The starting design was a 122-residue nanobody against large ribosomal subunit protein uL24. It lay mainly across the target's β-strands, touching them with all three CDRs and part of the framework. All structures and outcomes described here were predicted computationally, and none was tested by experiment.

Target sequence: MHVKKGDTVQVISGSDKGKVGEILRVYPETSKVVVKGVNVRTKHVKPQQEGESGQIQTFEAPIHSSNVLPYSTKQKVASRISYTFNADGRKVRMLKKTGEIID

Starting design: EVQLVESGGGLVQPGGSLRLSCAASGFAFGLYVMSWVRQAPGKGLEWVADIFPDENATYYVDSVKGRFTISRDNAKKSLYLQMNSLRAEDTAVYYCARVANSQSPESGFDHRGQGTLVTVSS

Computed backbone of the complex, before any changes:
């Protein structure tokens, strides 16, 4: 997969298009990712203990990794990646649009 | 008070099966993503499987896919792990865990049970 847990990404398609968030979970075999604040599902929560009135309980559902691109917070742009080699000879991910190394 | 209590562990021969259960209380179980995680002797925690509250979408670590099935019963507030074709490397303490919600500052599990031991040995 082109993204990893902890990456900042932008959603590029669907109802959450344009949102930026951190990848919280990755499911490689299904190419799914969970992105904070993205594909948020809501359910009513009745008070169980505290006497508070009901609140919206939320969770992020997975989206397909093809719907996200790595995001440069410095340049405020989403970009596809390319691969380059660092000084140690290790293959690293680089944002095509900015030249920024994200590894 | 959130409580998660695992059961169903034991000693089983390779190729055998076990079904783990987790009884949940003190929270709106049906609204949370729930997980099984495990810790083999001398190893760190390994994520095994997730099950989501809607649609019951399920996700597995590669090493258990096709052999393990996560399920839930929201009416009984119970989480299950059906483990088939068990191997020696599945030997671990298995924990039921609740995934932190999107409103929490935490990004991992916010509650975990005491665990149930599964030993796969001849």
């Amino acid at each position: 997969m082109h993204v990893k847990k902890g990456d900042t990404v932008q959603v590029i398609s669907g109802s959450d298009k344009g949102k930026v968030g951190e990848i919280l979970r990755v499911y490689p075999e299904t190419s799914k990712v969970v992105v904070k604040g993205v594909n948020v599902r809501t359910k009513h929560v009745k008070p169980q203990q505290e006497g508070e009135s009901g609140q919206i309980q939320t969770f992020e559902a997975p989206i397909h990794s093809s719907n996200v691109l790595p995001y440069s917070t410095k340049q405020k742009v989403a970009s596809r990646i390319s691969y380059t080699f660092n000084a140690d000879g290790r293959k690293v991910r680089m944002l095509k649009k900015t030249g920024e190394i994200i590894d | 008070e959130v409580q998660l209590v695992e059961s169903g562990g034991g000693l089983v021969q390779p190729g055998g099966s076990l079904r783990l259960s987790c009884a949940a209380s003190g929270f709106a179980f049906g609204l949370y993503v729930m997980s099984w995680v495990r810790q083999a002797p001398g190893k760190g925690l390994e994520w095994v499987a997730d099950i989501f509250p809607d649609e019951n979408a399920t996700y597995y670590v590669d090493s258990v896919k096709g052999r393990f099935t996560i399920s839930r019963d929201n009416a009984k507030k119970s989480l299950y792990l059906q483990m088939n074709s068990l191997r020696a490397e599945d030997t671990a303490v298995y924990y039921c865990a609740r995934v932190a919600n999107s409103q929490s500052p935490e990004s991992g599990f916010d509650h975990r049970g005491q665990g149930t031991l599964v030993t796969v040995s001849s």

Numbering is sequential along each chain, not by an antibody scheme, and residues belong to the binder unless assigned to the target. CDR2 covered the target's Y27, F59 and P62, flanked by salt bridges from D50 to target R25 and from D54 to target R41. CDR1 rested on target K43, V45 and Q57, while CDR3 hydrogen-bonded to target K36 and T58. This design served as the first lead.

The first variant, F52S, replaced a CDR2 phenylalanine that lay against target Y27, F59 and P62. Its predicted effect was much weaker binding. The binder could no longer be placed reliably, probably because a small, polar serine could not cover that hydrophobic patch.

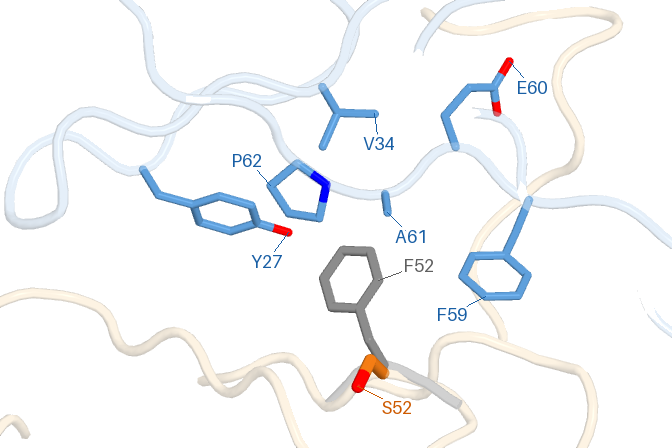
F52S overlaid on the earlier pose, with the old side chain gray, the new one orange and target residues, including Y27, F59 and P62, blue. Each close-up shows one of several predicted models, with close polar atoms joined by dashes; the text counts only contacts that most of the models share.

N56G in CDR2 and G108P in CDR3 together changed two residues that had no consistent contact with the target. With both, the binder likely ranked above the starting design, and it became the current lead. Neither new residue engaged the target, but D54 gained a salt bridge to target K43 and N101 a hydrogen bond to target T58, while some packing elsewhere was lost. Glycine permits unusual backbone angles and proline restricts them, so loop shape may explain the gain, though neither mutation was tested alone.

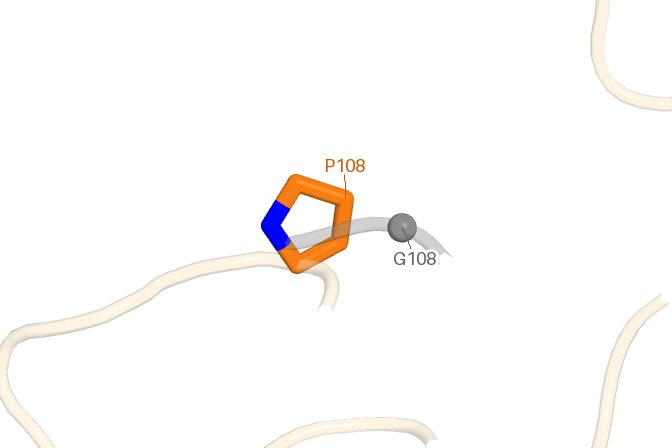
G108P, with no target residue near enough to show.

L31Y and D54Q altered a CDR1 leucine touching target K43, V45 and Q57 and the CDR2 aspartate bridging target R41 and K43. The pair was predicted to be strongly unfavorable. Y31 kept the same neighbors, but Q54 made neither salt bridge, and the binder shifted. Losing the charge beside two basic residues was a plausible cause, although the bulkier tyrosine may have contributed.

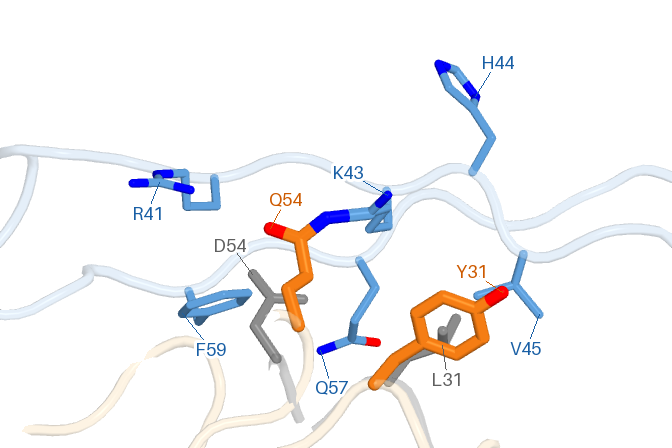
L31Y and D54Q with target R41, K43, V45, Q57 and F59.

F52R put arginine in place of the ring contacting target Y27, F59 and P62. Binding was expected to become far weaker. No dependable pose emerged, suggesting that a flexible, charged side chain suited this largely nonpolar surface poorly.

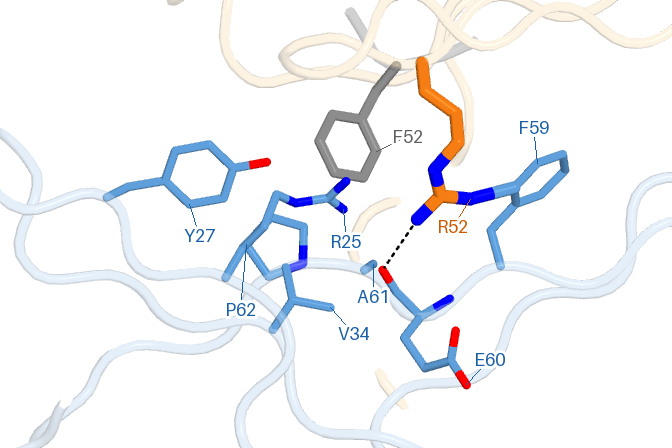
F52R with target R25, Y27, F59 and P62.

S107E changed a CDR3 serine that only grazed target L24. The variant likely ranked alongside the current lead and was not kept. The glutamate found no steady partner, and gains and losses elsewhere appeared to cancel.

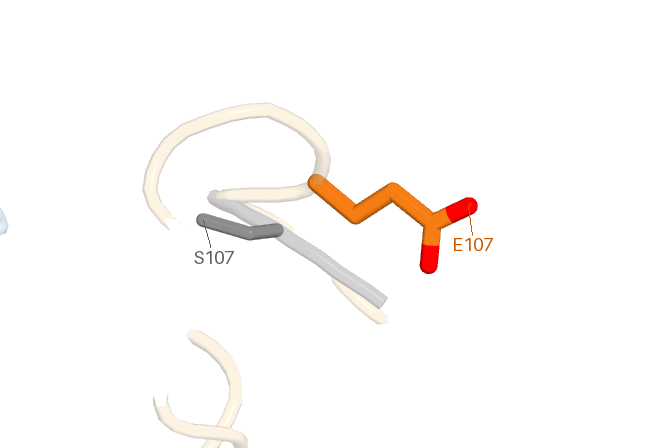
S107E, with the old binder overlaid on the new pose and no target residue in range.

F52M exchanged the phenylalanine on target Y27, F59 and P62 for another hydrophobic residue. The prediction was strongly unfavorable, with no reliable placement of the binder. Since methionine fared like serine and arginine, the site probably needed the broad, rigid ring as well as hydrophobicity.

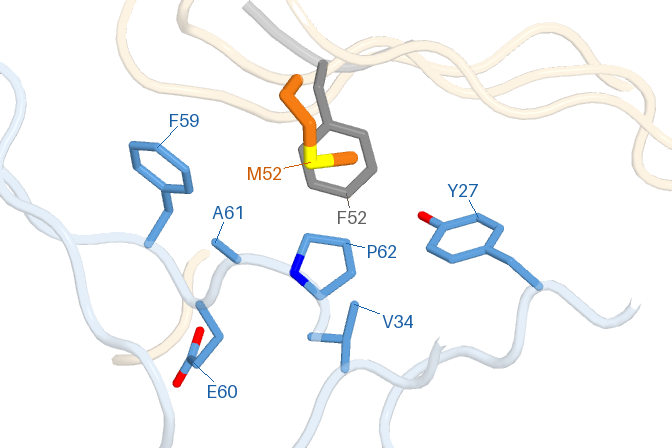
F52M with target Y27, V34, F59 and P62.

V33L in CDR1 and P53Y in CDR2 enlarged two residues that both rested on target F59. The predicted result was much weaker binding. The complex could not be modelled with confidence; crowding around target F59 or loss of the proline's backbone constraint might have been responsible.

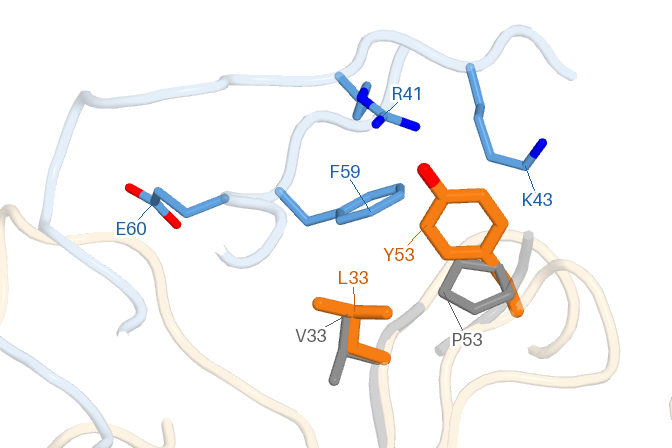
V33L and P53Y overlaid on the earlier pose, with target R41, K43, F59 and E60.

Y32F removed the hydroxyl from a CDR1 tyrosine hydrogen-bonded to target Q57, while Q103R replaced a CDR3 glutamine that brushed target T58. This variant likely ranked below the current lead. F32 kept only a faint contact with target Q57, and R103 just reached target L24. The missing hydrogen bond may have mattered, but its effect could not be separated from that of the arginine.

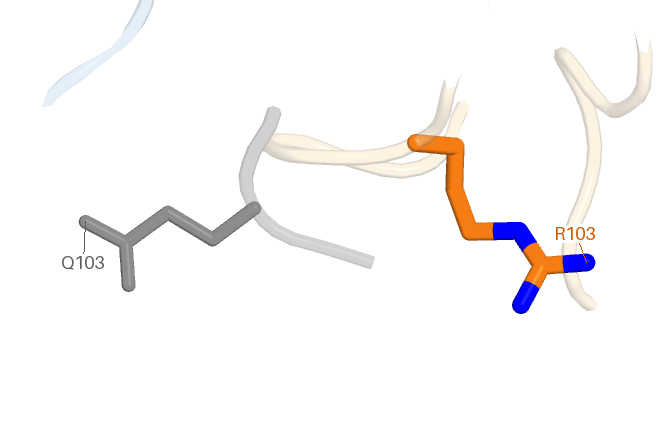
Q103R, with the old binder overlaid on the new pose and no target residue close enough to show.

F109Y added a hydroxyl to a CDR3 ring in marginal contact with target R25. It was predicted to be favorable and was carried into the current lead. Y109 still only skimmed that arginine, but contacts changed elsewhere: the L31 backbone gained a hydrogen bond to target Q57 as Y32 lost its own, and D54 traded its bridge with target K43 for packing against target F59. These exchanges did not clearly explain the gain.

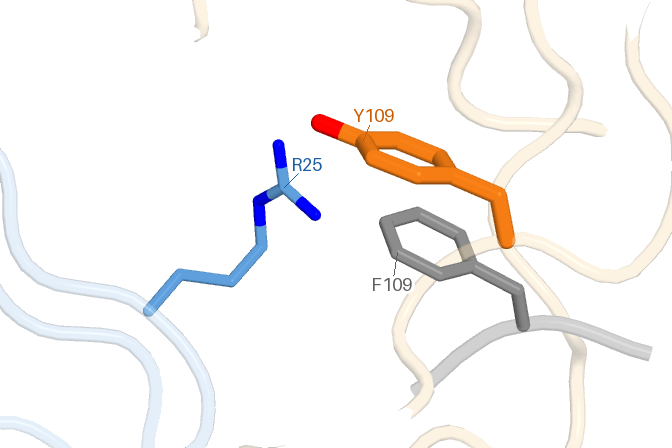
F109Y beside target R25.

Y59L replaced a CDR2 tyrosine spread across target Y27, T30, K32 and P62. Predicted binding became far weaker, and no trustworthy pose remained. Leucine presumably lacked the reach and flat face needed to span those residues.

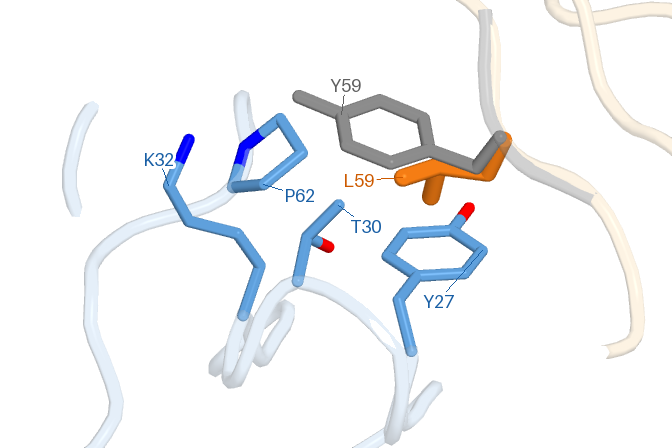
Y59L overlaid on the earlier pose, with target Y27, T30, K32 and P62.

S104G removed a CDR3 side chain that lightly touched target L24. With it, the binder likely fell far below the current lead. G104 made no stable contact, and neighboring P105 lost its backbone hydrogen bond and packing with target K5. Glycine may have loosened the stretch of loop that positioned the proline.

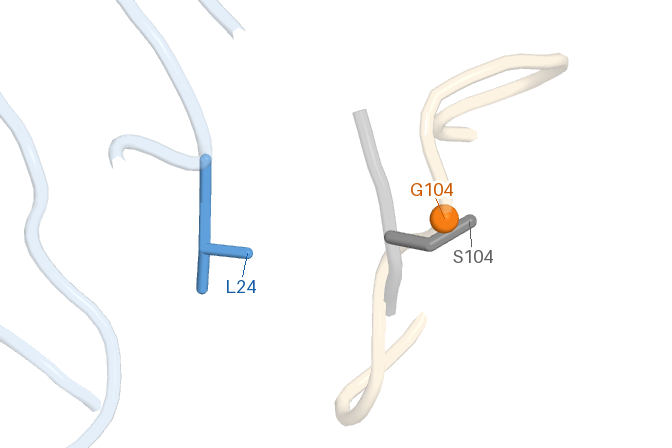
S104G beside target L24.

P105Q changed that CDR3 proline, which nestled against target K5, G6 and E22 and hydrogen-bonded through its backbone to the lysine. The computed effect was strongly unfavorable. Q105 had no lasting contact, and L31, Y32 and N101 all lost interactions with target Q57. The proline seemed to steady the interface beyond its own site.

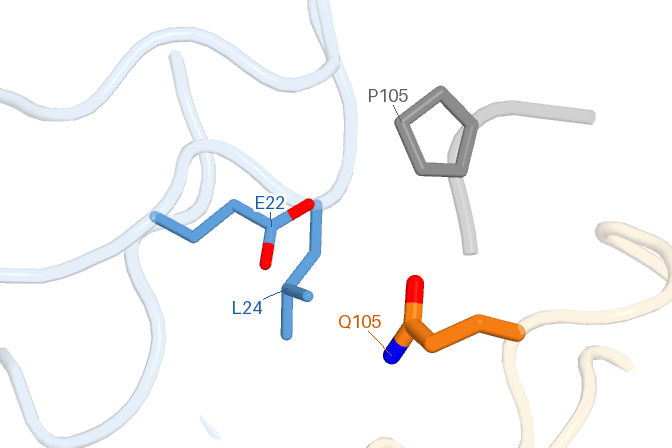
P105Q, with the old binder overlaid on the new pose, near target E22 and L24.

P105R placed a positive charge at the same position, where proline had met target K5, G6 and E22. The expected effect was much weaker binding. Arginine only grazed target E22 without forming a salt bridge, and CDR1 again lost contacts with target Q57. Both substitutions pointed to a need for proline's compact shape and constrained backbone.

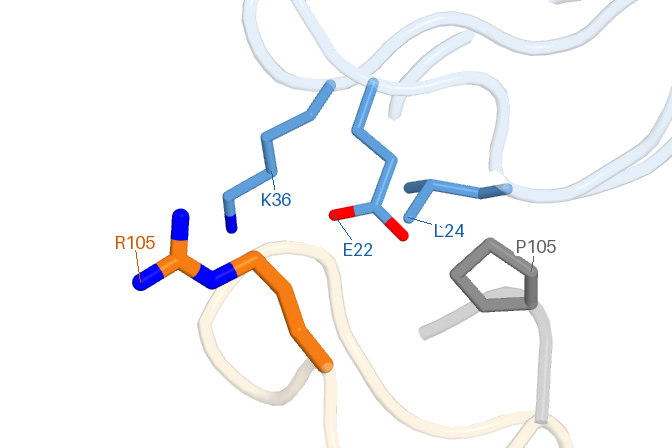
P105R, with the old binder overlaid on the new pose, near target E22, L24 and K36.

Y109D introduced an acid where the CDR3 tyrosine skimmed target R25. The variant likely ranked far below the current lead. D109 did form a salt bridge with that arginine, but the binder shifted, and L31 and Y32 lost contacts with target Q57. An aromatic ring here may have supported the overall fit in a way that one added charge pair could not replace.

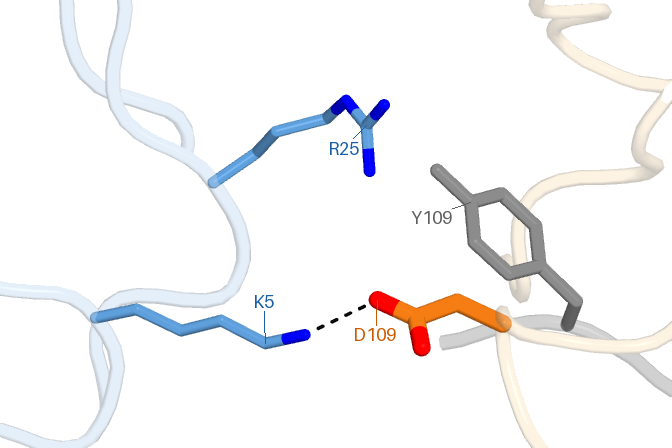
Y109D with target K5 and R25.

N101P replaced a CDR3 asparagine that touched and hydrogen-bonded to target Q57. It was predicted to be roughly neutral, and the current lead stood. Proline kept the packing but lost the hydrogen bond, while Y32 regained one to the same glutamine, perhaps in compensation.

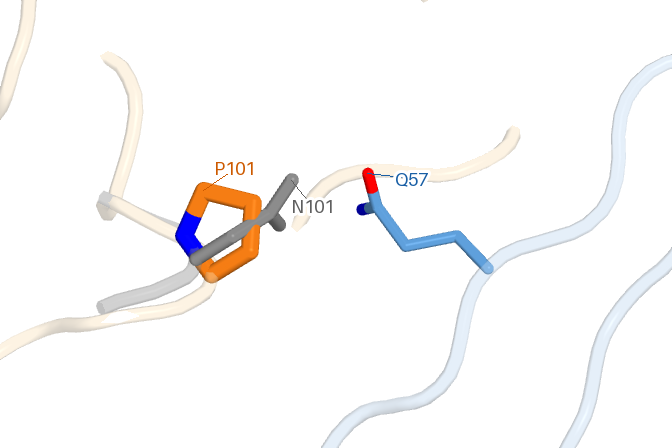
N101P beside target Q57.

L31G removed the side chain of the CDR1 leucine, which lay on target K43, V45 and Q57 and made a backbone hydrogen bond to that glutamine. The predicted effect was stronger binding, and this variant became the current lead. G31 itself made only slight contacts, but A28 now met target V45 and Q55, and the G30 backbone hydrogen-bonded to target K43. Less bulk and a freer backbone probably let the rest of CDR1 settle closer.

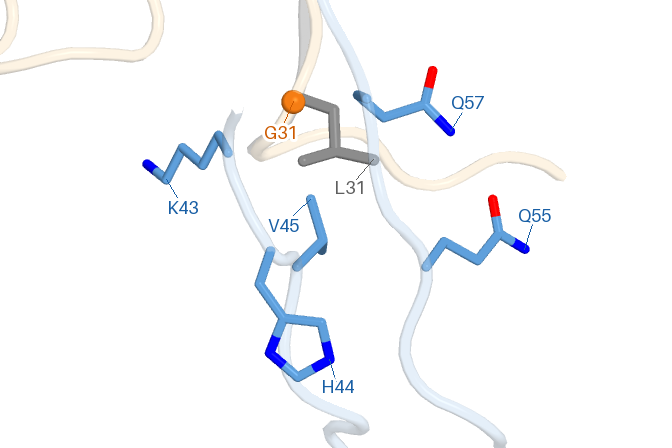
L31G with target K43, V45, Q55 and Q57.

S35G changed a serine at the end of CDR1 that just reached target R25. With this mutation, the binder likely ranked below the current lead. Glycine lost that faint contact and nothing else changed at the interface, so the contacts offered little explanation.

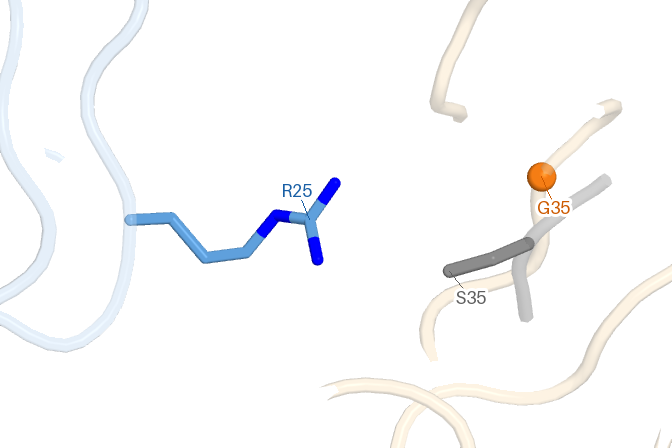
S35G beside target R25.

G31T and D50S altered the CDR1 glycine near target V45, Q57 and F59 and the CDR2 aspartate that formed a salt bridge with target R25 and a hydrogen bond with target Y27. The combination was predicted to be strongly unfavorable and gave no credible pose. Serine could not supply the salt bridge, and threonine may have crowded CDR1, but neither effect was isolated.

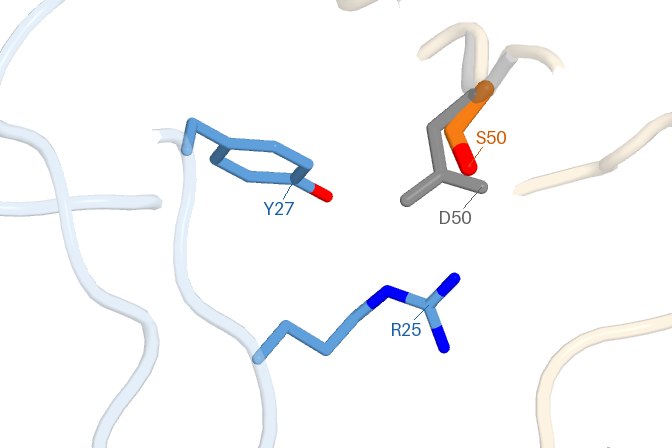
D50S overlaid on the earlier pose, with target R25 and Y27.

The best design overall was the L31G lead, which also carried N56G, G108P and F109Y. It ranked far above the start in predicted binding, and its interface was modelled with confidence. In that model, Y109 hydrogen-bonded to target R25, and the framework contributed a salt bridge from K65 to target E29 and contacts from N74 and K77 to target Q48.

Final design: EVQLVESGGGLVQPGGSLRLSCAASGFAFGGYVMSWVRQAPGKGLEWVADIFPDEGATYYVDSVKGRFTISRDNAKKSLYLQMNSLRAEDTAVYYCARVANSQSPESPYDHRGQGTLVTVSS

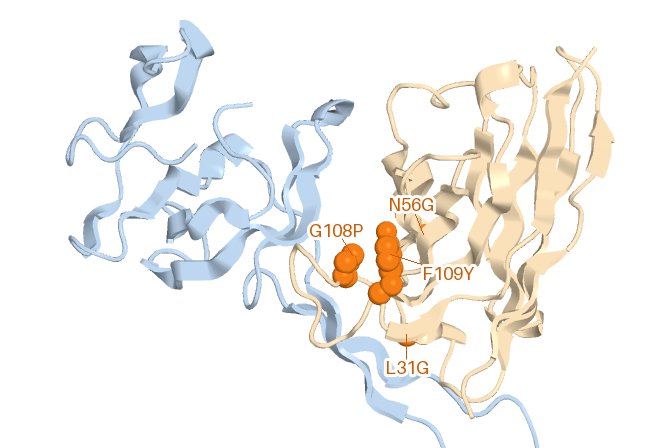
The final complex, with the target pale blue, the binder pale orange and side chains that differ from the start as orange spheres.

The predictions favored a binder anchored by CDR2 on the target's Y27, F59 and P62, with aromatic rings at 52 and 59. Around that core they favored compact V33 and P53, aspartates at 50 and 54 facing target R25 and R41, and Y32 hydrogen-bonding to target Q57, although these five positions were changed only in paired mutations. In CDR3 they favored proline at 105 against target K5, G6 and E22, serine before it, and an aromatic residue at 109, preferably tyrosine. Loop shape also appeared to count, with glycine preferred to leucine at 31 and G56 and P108 helpful as a pair, while positions 101 and 107 each tolerated the one substitution tried. The predictions argued against nonaromatic replacements in the core, enlarging both 33 and 53, glycine at 35 or 104, and giving up a ring at 105 or 109 for a charge complementary to the target.